The starting design is a nanobody modelled against a Sel1 repeat family protein from Rhodanobacteraceae, with its CDR loops resting on a largely helical surface.

Target: MNMKIEEAREKLESACLLYETGERTKSVHLFLEAARLGNIQAQVNLANIYDEGDGLRKNFEKARFWYKKATSSGSAEAAYNLGISYKNRKNVRWSAYWLSIAQAMGDEDAKEQLRNLKKLAK

Starting design: QVQLQESGGGLVQPGGSLRLSCAASGFIFSLSAMSWVRQAPGEGREWVSGISLMDYTTDYADSVKGRFTIARDNVKNTLYLLMDSLKSDDTAVYYCAKGRQIMQFRNVEHLSSWGQGTQVTVSS

Computed backbone of the complex, before any changes:
């Protein structure tokens, strides 16, 4: 058993418990530890937290960093979420780019979002 | 690739019961939030019930509270919806879905990776 993989999973579990009980700041520290150990779910959730400002100040640059890292490791969900993040910031070009990556990785919801972006661009 | 497959739907009389199943693969099932969503003909998708990672929290739409029970088997990677006291208003296609974030599952916009659905029809 790879001890690094299991350690990351344990930290993710602890982070999720802290998050659910309202200990958001402590949860961020554990998400970060799990993300640094390579846990993709932790990377996506950490990116979401930075993007939304959930328990800390919003930080799109950190959100983007972790979304990109998770995407490079195979997370279609990270690419989708980054695409939505750009859409919410009115950046249609980057939104379409990342949603297209998510679609290519098998995210069927990205397909619908791309159709909606085409309507907006018209 | 996340894959979800619903089963267990069917035709049932008012007051009857059904148990829906959703077989899951392609992700760490126990560490994911999961939900049931339904769509009646001509309606939008309605969130029905959800369960958090590791089963810490379950929640239900008001329309089904007290009649439906969500559960899952983390060994078999299967999500369940036990539906009791069924009404004609419960007639819909039922989908299972994975939360986009580990802990957010109470809204259709927080869900992804939809199955093909299973039809539940409640009529006398």
């Amino acid at each position: 058993m790879n001890m690094k993989i299991e350690e990351a999973r344990e930290k993710l579990e602890s982070a999720c418990l802290l998050y659910e009980t309202g200990e958001r700041t402590k949860s961020v520290h554990l998400f970060l530890e799990a993300a640094r150990l390579g846990n993709i779910q932790a990377q996506v959730n950490l990116a979401n937290i930075y993007d939304e400002g959930d328990g800390l100040r919003k930080n799109f640059e950190k959100a983007r960093f972790w979304y990109k890292k998770a995407t490079s490791s195979g997370s279609a969900e990270a690419a989708y979420n980054l695409g939505i993040s750009y859409k919410n910031r009115k950046n249609v070009r980057w939104s379409a780019y990342w949603l297209s990556i998510a679609q290519a990785m098998g995210d069927e919801d990205a397909k619908e979002q791309l159709r909606n972006l085409k309507k907006l661009a018209k | 690739q996340v894959q979800l497959q619903e089963s267990g739907g069917g035709l049932v009389q008012p007051g009857g019961s059904l148990r829906l199943s959703c077989a899951a693969s392609g992700f760490i099932f126990s560490l994911s939030a999961m939900s049931w969503v339904r769509q009646a003909p001509g309606e939008g998708r309605e969130w029905v019930s959800g369960i958090s990672l590791m089963d810490y929290t379950t929640d239900y739409a008001d329309s089904v509270k007290g009649r439906f029970t969500i559960a899952r088997d983390n060994v078999k990677n299967t999500l369940y919806l036990l539906m009791d006291s069924l009404k004609s208003d419960d007639t819909a296609v039922y989908y299972c879905a994975k939360g986009r974030q580990i802990m957010q599952f109470r809204n259709v916009e927080h869900l992804s990776s939809w199955g093909q659905g299973t039809q539940v029809t409640v009529s006398s």

In CDR1, I28 lies against target R9, and L31 against target L12 and E13. In CDR2, L53, M54 and Y56 meet target C16, E13 and L17 respectively, while T57 hydrogen-bonds to target E20. In CDR3, K98 forms a salt bridge with target E77, and R100 with target D107 and D109. Binder Q101, I102 and M103 rest on target N48, N45 and Y19 respectively. All structures and outcomes here are computed, not measured.

## Variant 1

Q: What does L31V+R100S do to the starting design?

A: It is predicted to be deleterious, and no reliable pose emerges. Serine cannot replace arginine's salt bridges to target D107 and D109, and valine has less reach toward L12 and E13. Either could be responsible.

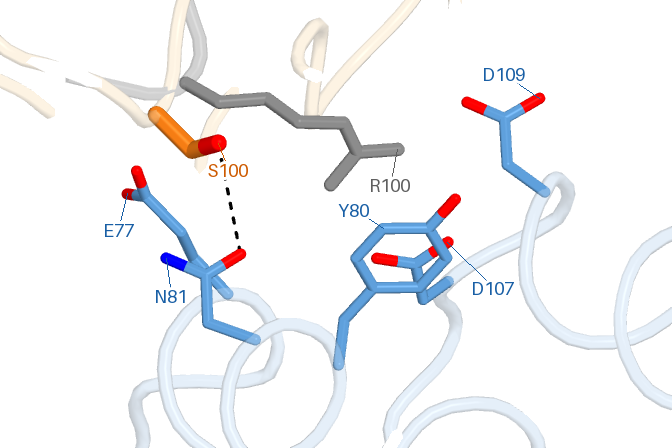
R100S near target E77, Y80, D107 and D109, with the old side chain gray, the new orange and target residues blue. Here and below, any dashes link polar atoms that lie close in one sampled model; the text counts only contacts that most of the models share.

## Variant 2

Q: How does M54H in CDR2 fare?

A: The predicted effect is neutral, and M54 stays. Histidine gives up methionine's packing on target E13 without finding a steady partner, suggesting that this contact matters little.

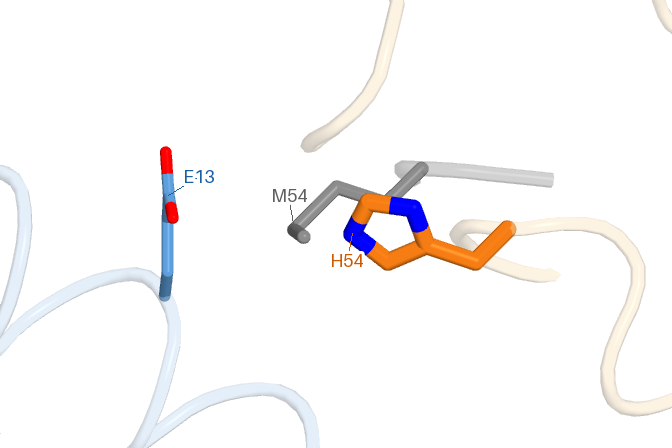
M54H beside target E13.

## Variant 3

Q: What about G99K+R100Y in CDR3?

A: Predicted binding is weaker than for the start. G99 only grazed target E77, and the variant cannot be placed with confidence. A neighboring lysine apparently does not substitute for R100's charge, though it may also do harm itself.

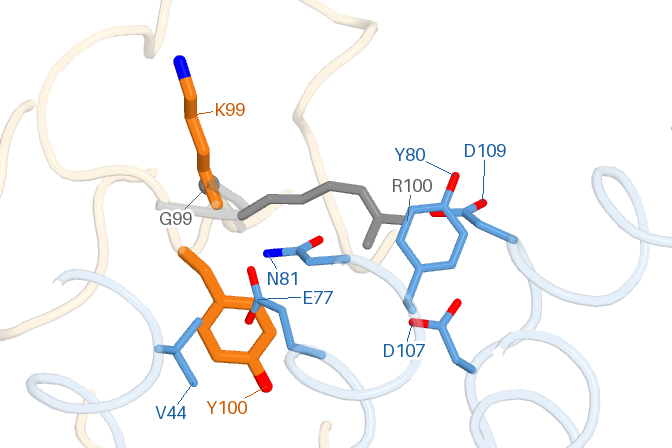
G99K+R100Y laid onto the earlier pose, near target E77, Y80, D107 and D109.

## Variant 4

Q: How does R100N+I102Y compare with the start?

A: It is expected to reduce affinity, and its pose is uncertain. Asparagine lacks the charge to pair with target D107 and D109, while tyrosine may be too bulky where I102 met target N45.

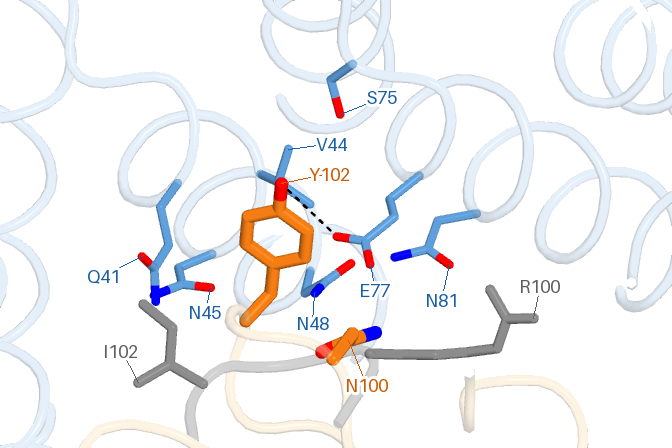
R100N+I102Y near target N45, N48, E77 and N81.

## Variant 5

Q: What follows from M103G in CDR3?

A: This is expected to be a much stronger binder, and becomes the best design so far. Methionine's packing on target Y19 dwindles to a graze, while binder I28 gains a backbone hydrogen bond to target Q41. Removing the side chain may relieve crowding or let the loop bend more freely.

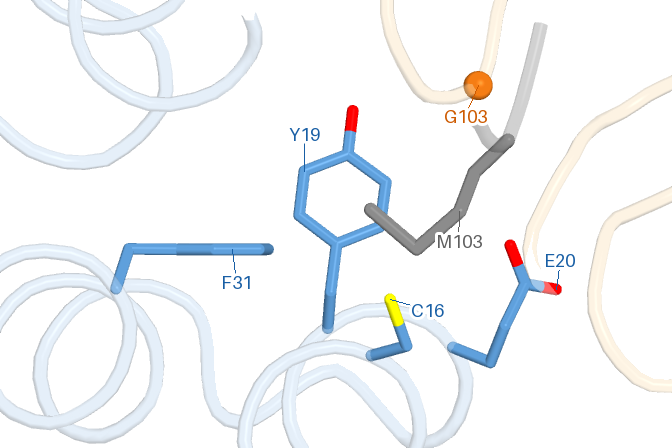
M103G near target C16, Y19, E20 and F31.

## Variant 6

Q: With G103 in place, what does L31Q do?

A: The predicted effect is strongly negative. Glutamine still lies against target L12, E13 and C16, but the backbone hydrogen bond to Q41 disappears, and binder I28 loses target R9 and Q41. A polar amide probably suits this partly hydrophobic patch poorly.

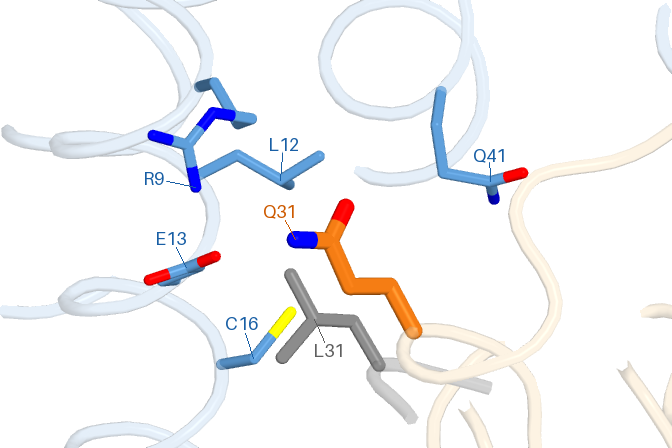
L31Q among target R9, L12, E13, C16 and Q41.

## Variant 7

Q: How does S52K+G103V turn out?

A: Predicted binding is far weaker. Lysine loses serine's hydrogen bond to target E20, while valine restores packing on Y19. Binder E109 gains bonds to target Y80 and K87, but CDR1 loses hydrogen bonds to target Q41. Added bulk at either position may unsettle the fit.

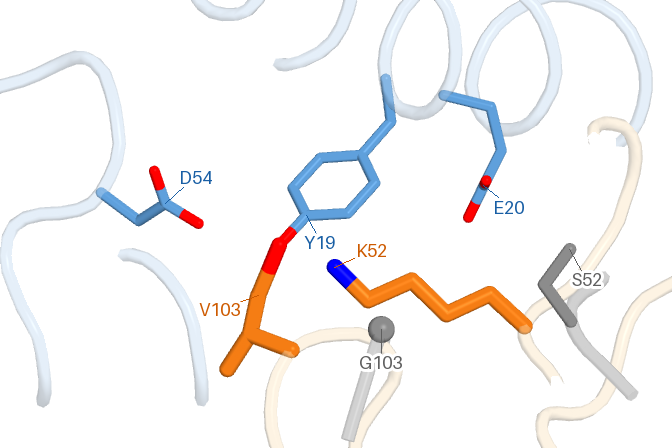
S52K+G103V near target Y19, E20 and D54.

## Variant 8

Q: What is the effect of L31M+Y56R?

A: The pair is predicted to be beneficial and is carried forward. M31 preserves leucine's contacts, R56 keeps tyrosine's packing on target E20 but not T21, and binder S113 gains a backbone hydrogen bond to target D109. Methionine's flexibility or arginine's charge near E20 could explain the gain.

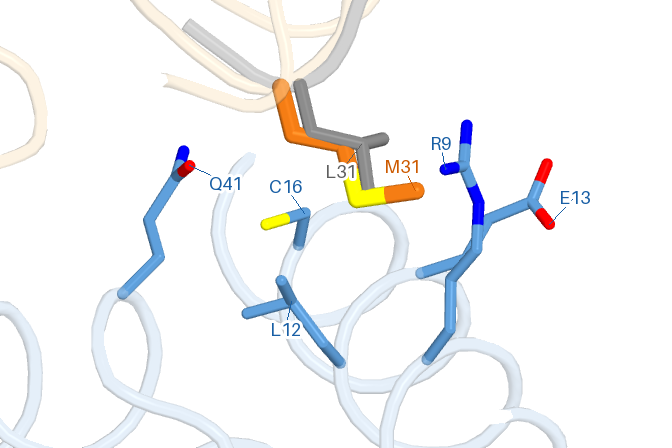
L31M among target R9, L12, E13, C16 and Q41.

## Variant 9

Q: What happens with M31L+I102G?

A: It is expected to reduce affinity sharply, with no dependable pose. Leucine was tolerated earlier, so suspicion falls on glycine, which removes the side chain lying against target Y19, F31 and N45.

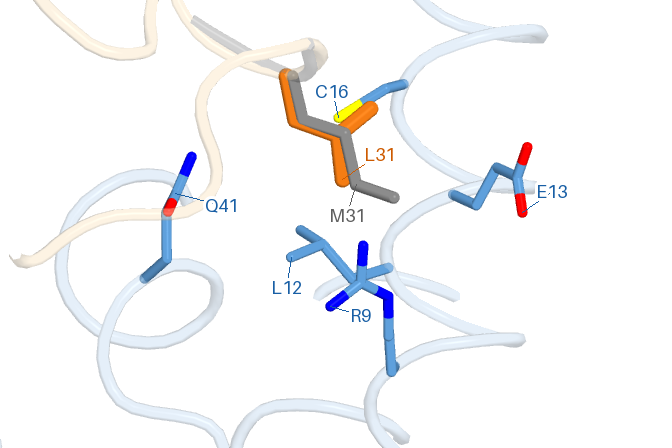
M31L laid onto the earlier pose, near target L12, E13, C16 and Q41.

## Variant 10

Q: How does R100M+I102V compare with the best design so far?

A: It is expected to be a far weaker binder, and its placement is unresolved. Methionine is long but offers no charge to target D107 and D109. Valine shortens the side chain facing target Y19 and F31, so both changes may contribute.

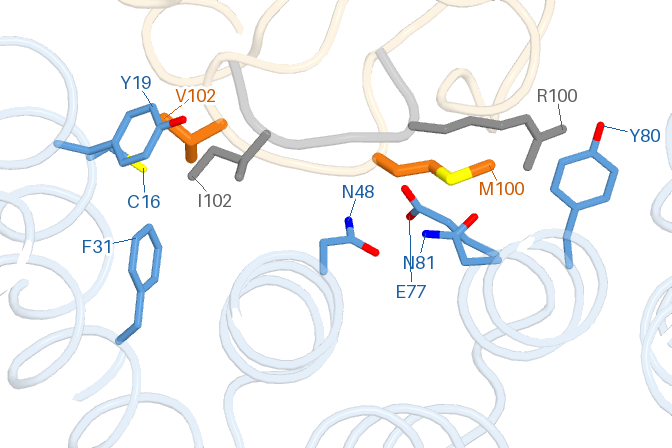
R100M+I102V near target Y19, F31, E77 and Y80.

## Variant 11

Q: What does M31Y+G103L do?

A: It is predicted to be highly deleterious. Without a trustworthy pose, crowding is only an inference: tyrosine enlarges the residue facing target L12, E13 and C16, and leucine returns bulk beside Y19.

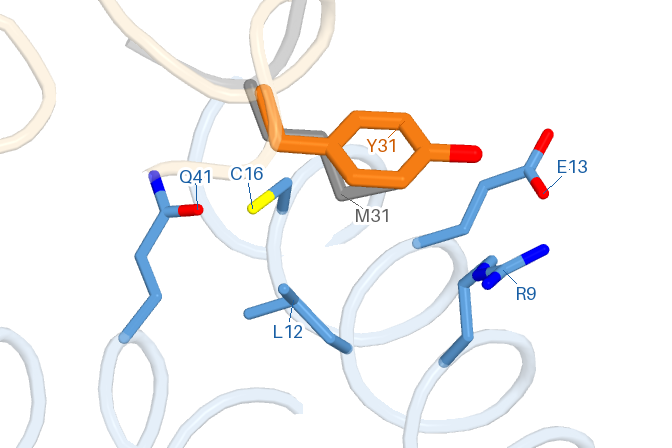
M31Y among target R9, L12, E13, C16 and Q41.

## Variant 12

Q: What about D55G in CDR2?

A: It is expected to enhance affinity, and is kept. Aspartate had no steady target contact. Now the pose shifts, and binder residues 53, 54 and 55 gain backbone hydrogen bonds to target E20, while binder I28 leaves target R9 and Q41. Glycine plausibly removes charge repulsion and lets the loop curl around E20.

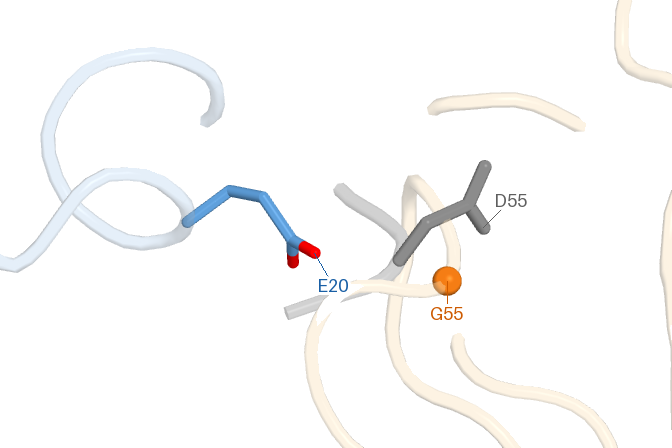
D55G beside target E20, with the old binder laid onto the new pose.

## Variant 13

Q: How does S52K+E109H fare?

A: The predicted effect is large and negative. K52 loses the hydrogen bond to target E20 and approaches the like-charged target R24, while binder G55 and R56 also release E20. H109 reaches target Q113 but forfeits the K87 salt bridge and contacts with I84 and N88. Either disruption could be costly.

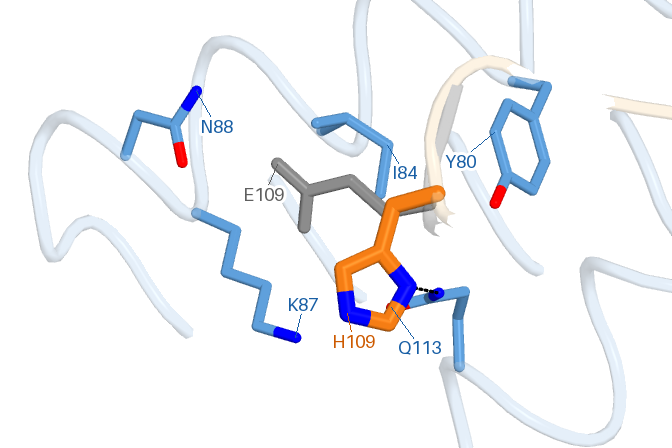
E109H near target Y80, I84, K87, N88 and Q113.

## Variant 14

Q: What does S52N do alone?

A: Predicted binding is weaker. Asparagine still hydrogen-bonds to target E20 and adds packing, but binder G55 and R56 lose their backbone bonds to it. Serine's small size seems to leave room for the rest of the loop.

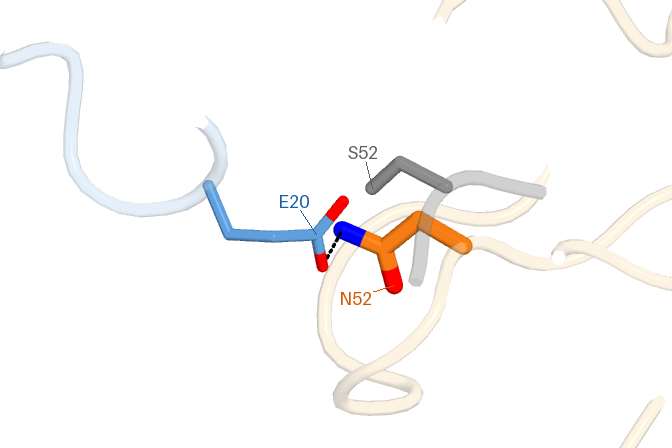
S52N beside target E20.

## Variant 15

Q: What follows from L53V+Q101A?

A: The predicted effect is positive, and both changes are retained. V53 only brushes target C16 and E20, which leucine engaged. A101 still rests on target N48 but loses hydrogen bonds to N48 and N81. Binder Q104 now bonds to N81 and leaves target E52. These contacts do not clearly explain the gain.

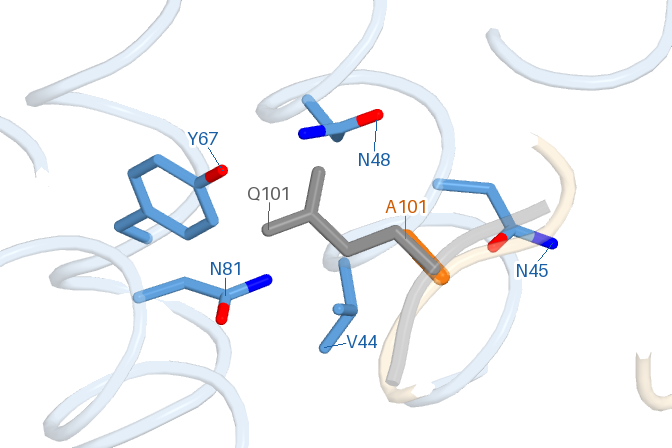
Q101A near target V44, N45, N48, Y67 and N81.

## Variant 16

Q: What does I102G do alone?

A: It is expected to reduce affinity greatly, leaving no reliable pose. Isoleucine nestled among target C16, Y19, F31 and N45. With the change isolated, this side chain looks like a hydrophobic anchor, although glycine may also loosen the loop.

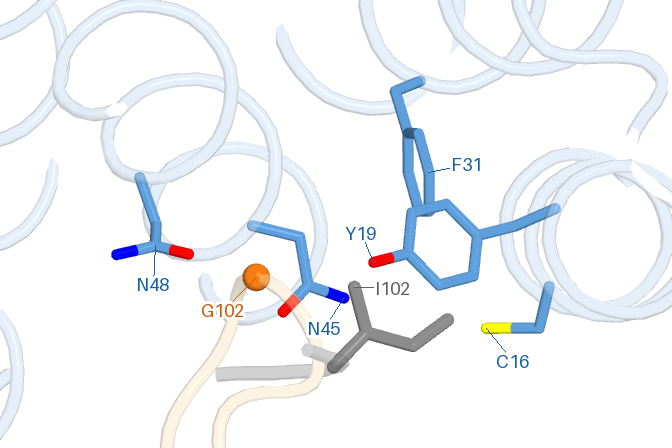
I102G laid onto the earlier pose, near target C16, Y19, F31 and N45.

## Variant 17

Q: How does R100W+A101Y turn out?

A: Predicted binding is much weaker, and the pose is uncertain. Tryptophan cannot reproduce arginine's salt bridges to target E77, D107 and D109, and tyrosine may overfill alanine's place against N48.

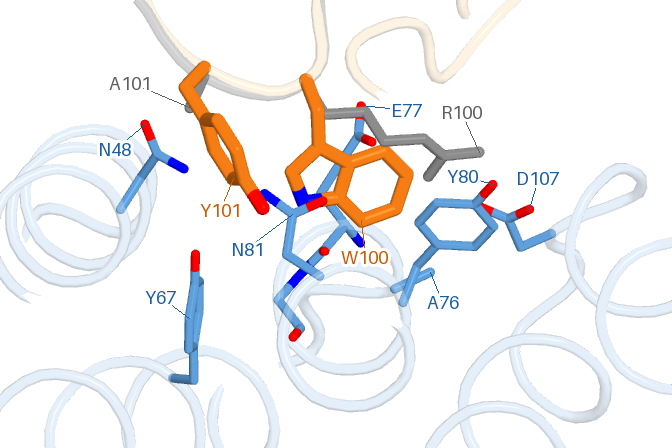
R100W+A101Y laid onto the earlier pose, near target N48, E77, Y80 and D107.

## Variant 18

Q: What is the effect of G103H?

A: It is predicted to be deleterious. Where glycine grazed target Y19, histidine packs against it and hydrogen-bonds to target N48 and E52, but binder Q104 loses its packing on N48. The added contacts may not repay the lost space or flexibility.

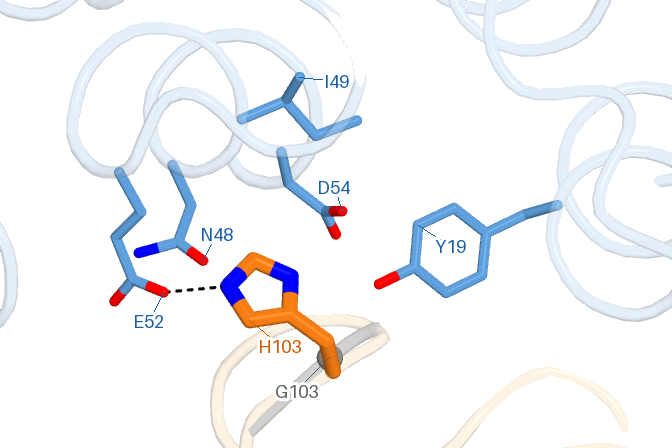
G103H near target Y19, N48 and E52.

## The resulting design

The best design overall is variant 15, which carries L31M+L53V+D55G+Y56R+Q101A+M103G and is expected to be a far stronger binder than the start.

Final design: QVQLQESGGGLVQPGGSLRLSCAASGFIFSMSAMSWVRQAPGEGREWVSGISVMGRTTDYADSVKGRFTIARDNVKNTLYLLMDSLKSDDTAVYYCAKGRAIGQFRNVEHLSSWGQGTQVTVSS

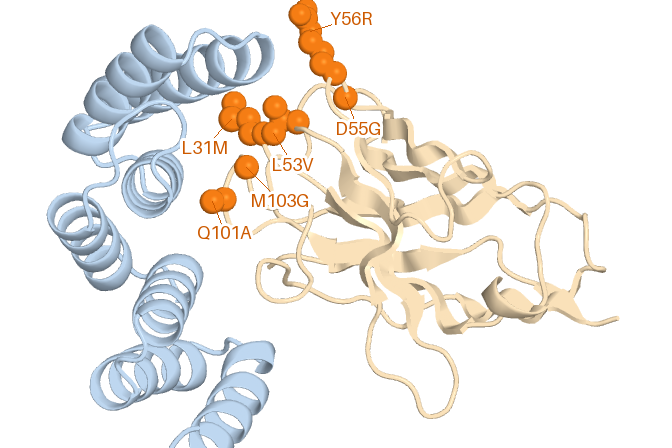
The final complex, with the target pale blue, the binder pale orange and side chains that differ from the start as orange spheres.

## What this target wants

In CDR3, the predictions favor arginine at 100, facing the acidic target residues E77, D107 and D109. Every variant replacing it fares worse, though none changes it alone. They also favor isoleucine at 102, against target C16, Y19, F31 and N45, and glycine at 103. Alanine suffices at 101. Binder K98 and E109 add salt bridges to target E77 and K87 respectively, and framework R45 and W114 engage target D109.

In CDR2, they favor small residues, S52 and G55, with the serine and the loop backbone hydrogen-bonding to target E20. In CDR1, they favor methionine or leucine at 31, against target L12, E13 and C16.

The predictions argue against glutamine at 31, larger side chains at 52 or 103, aspartate at 55, and removing either the charge at 100 or the hydrophobic side chain at 102.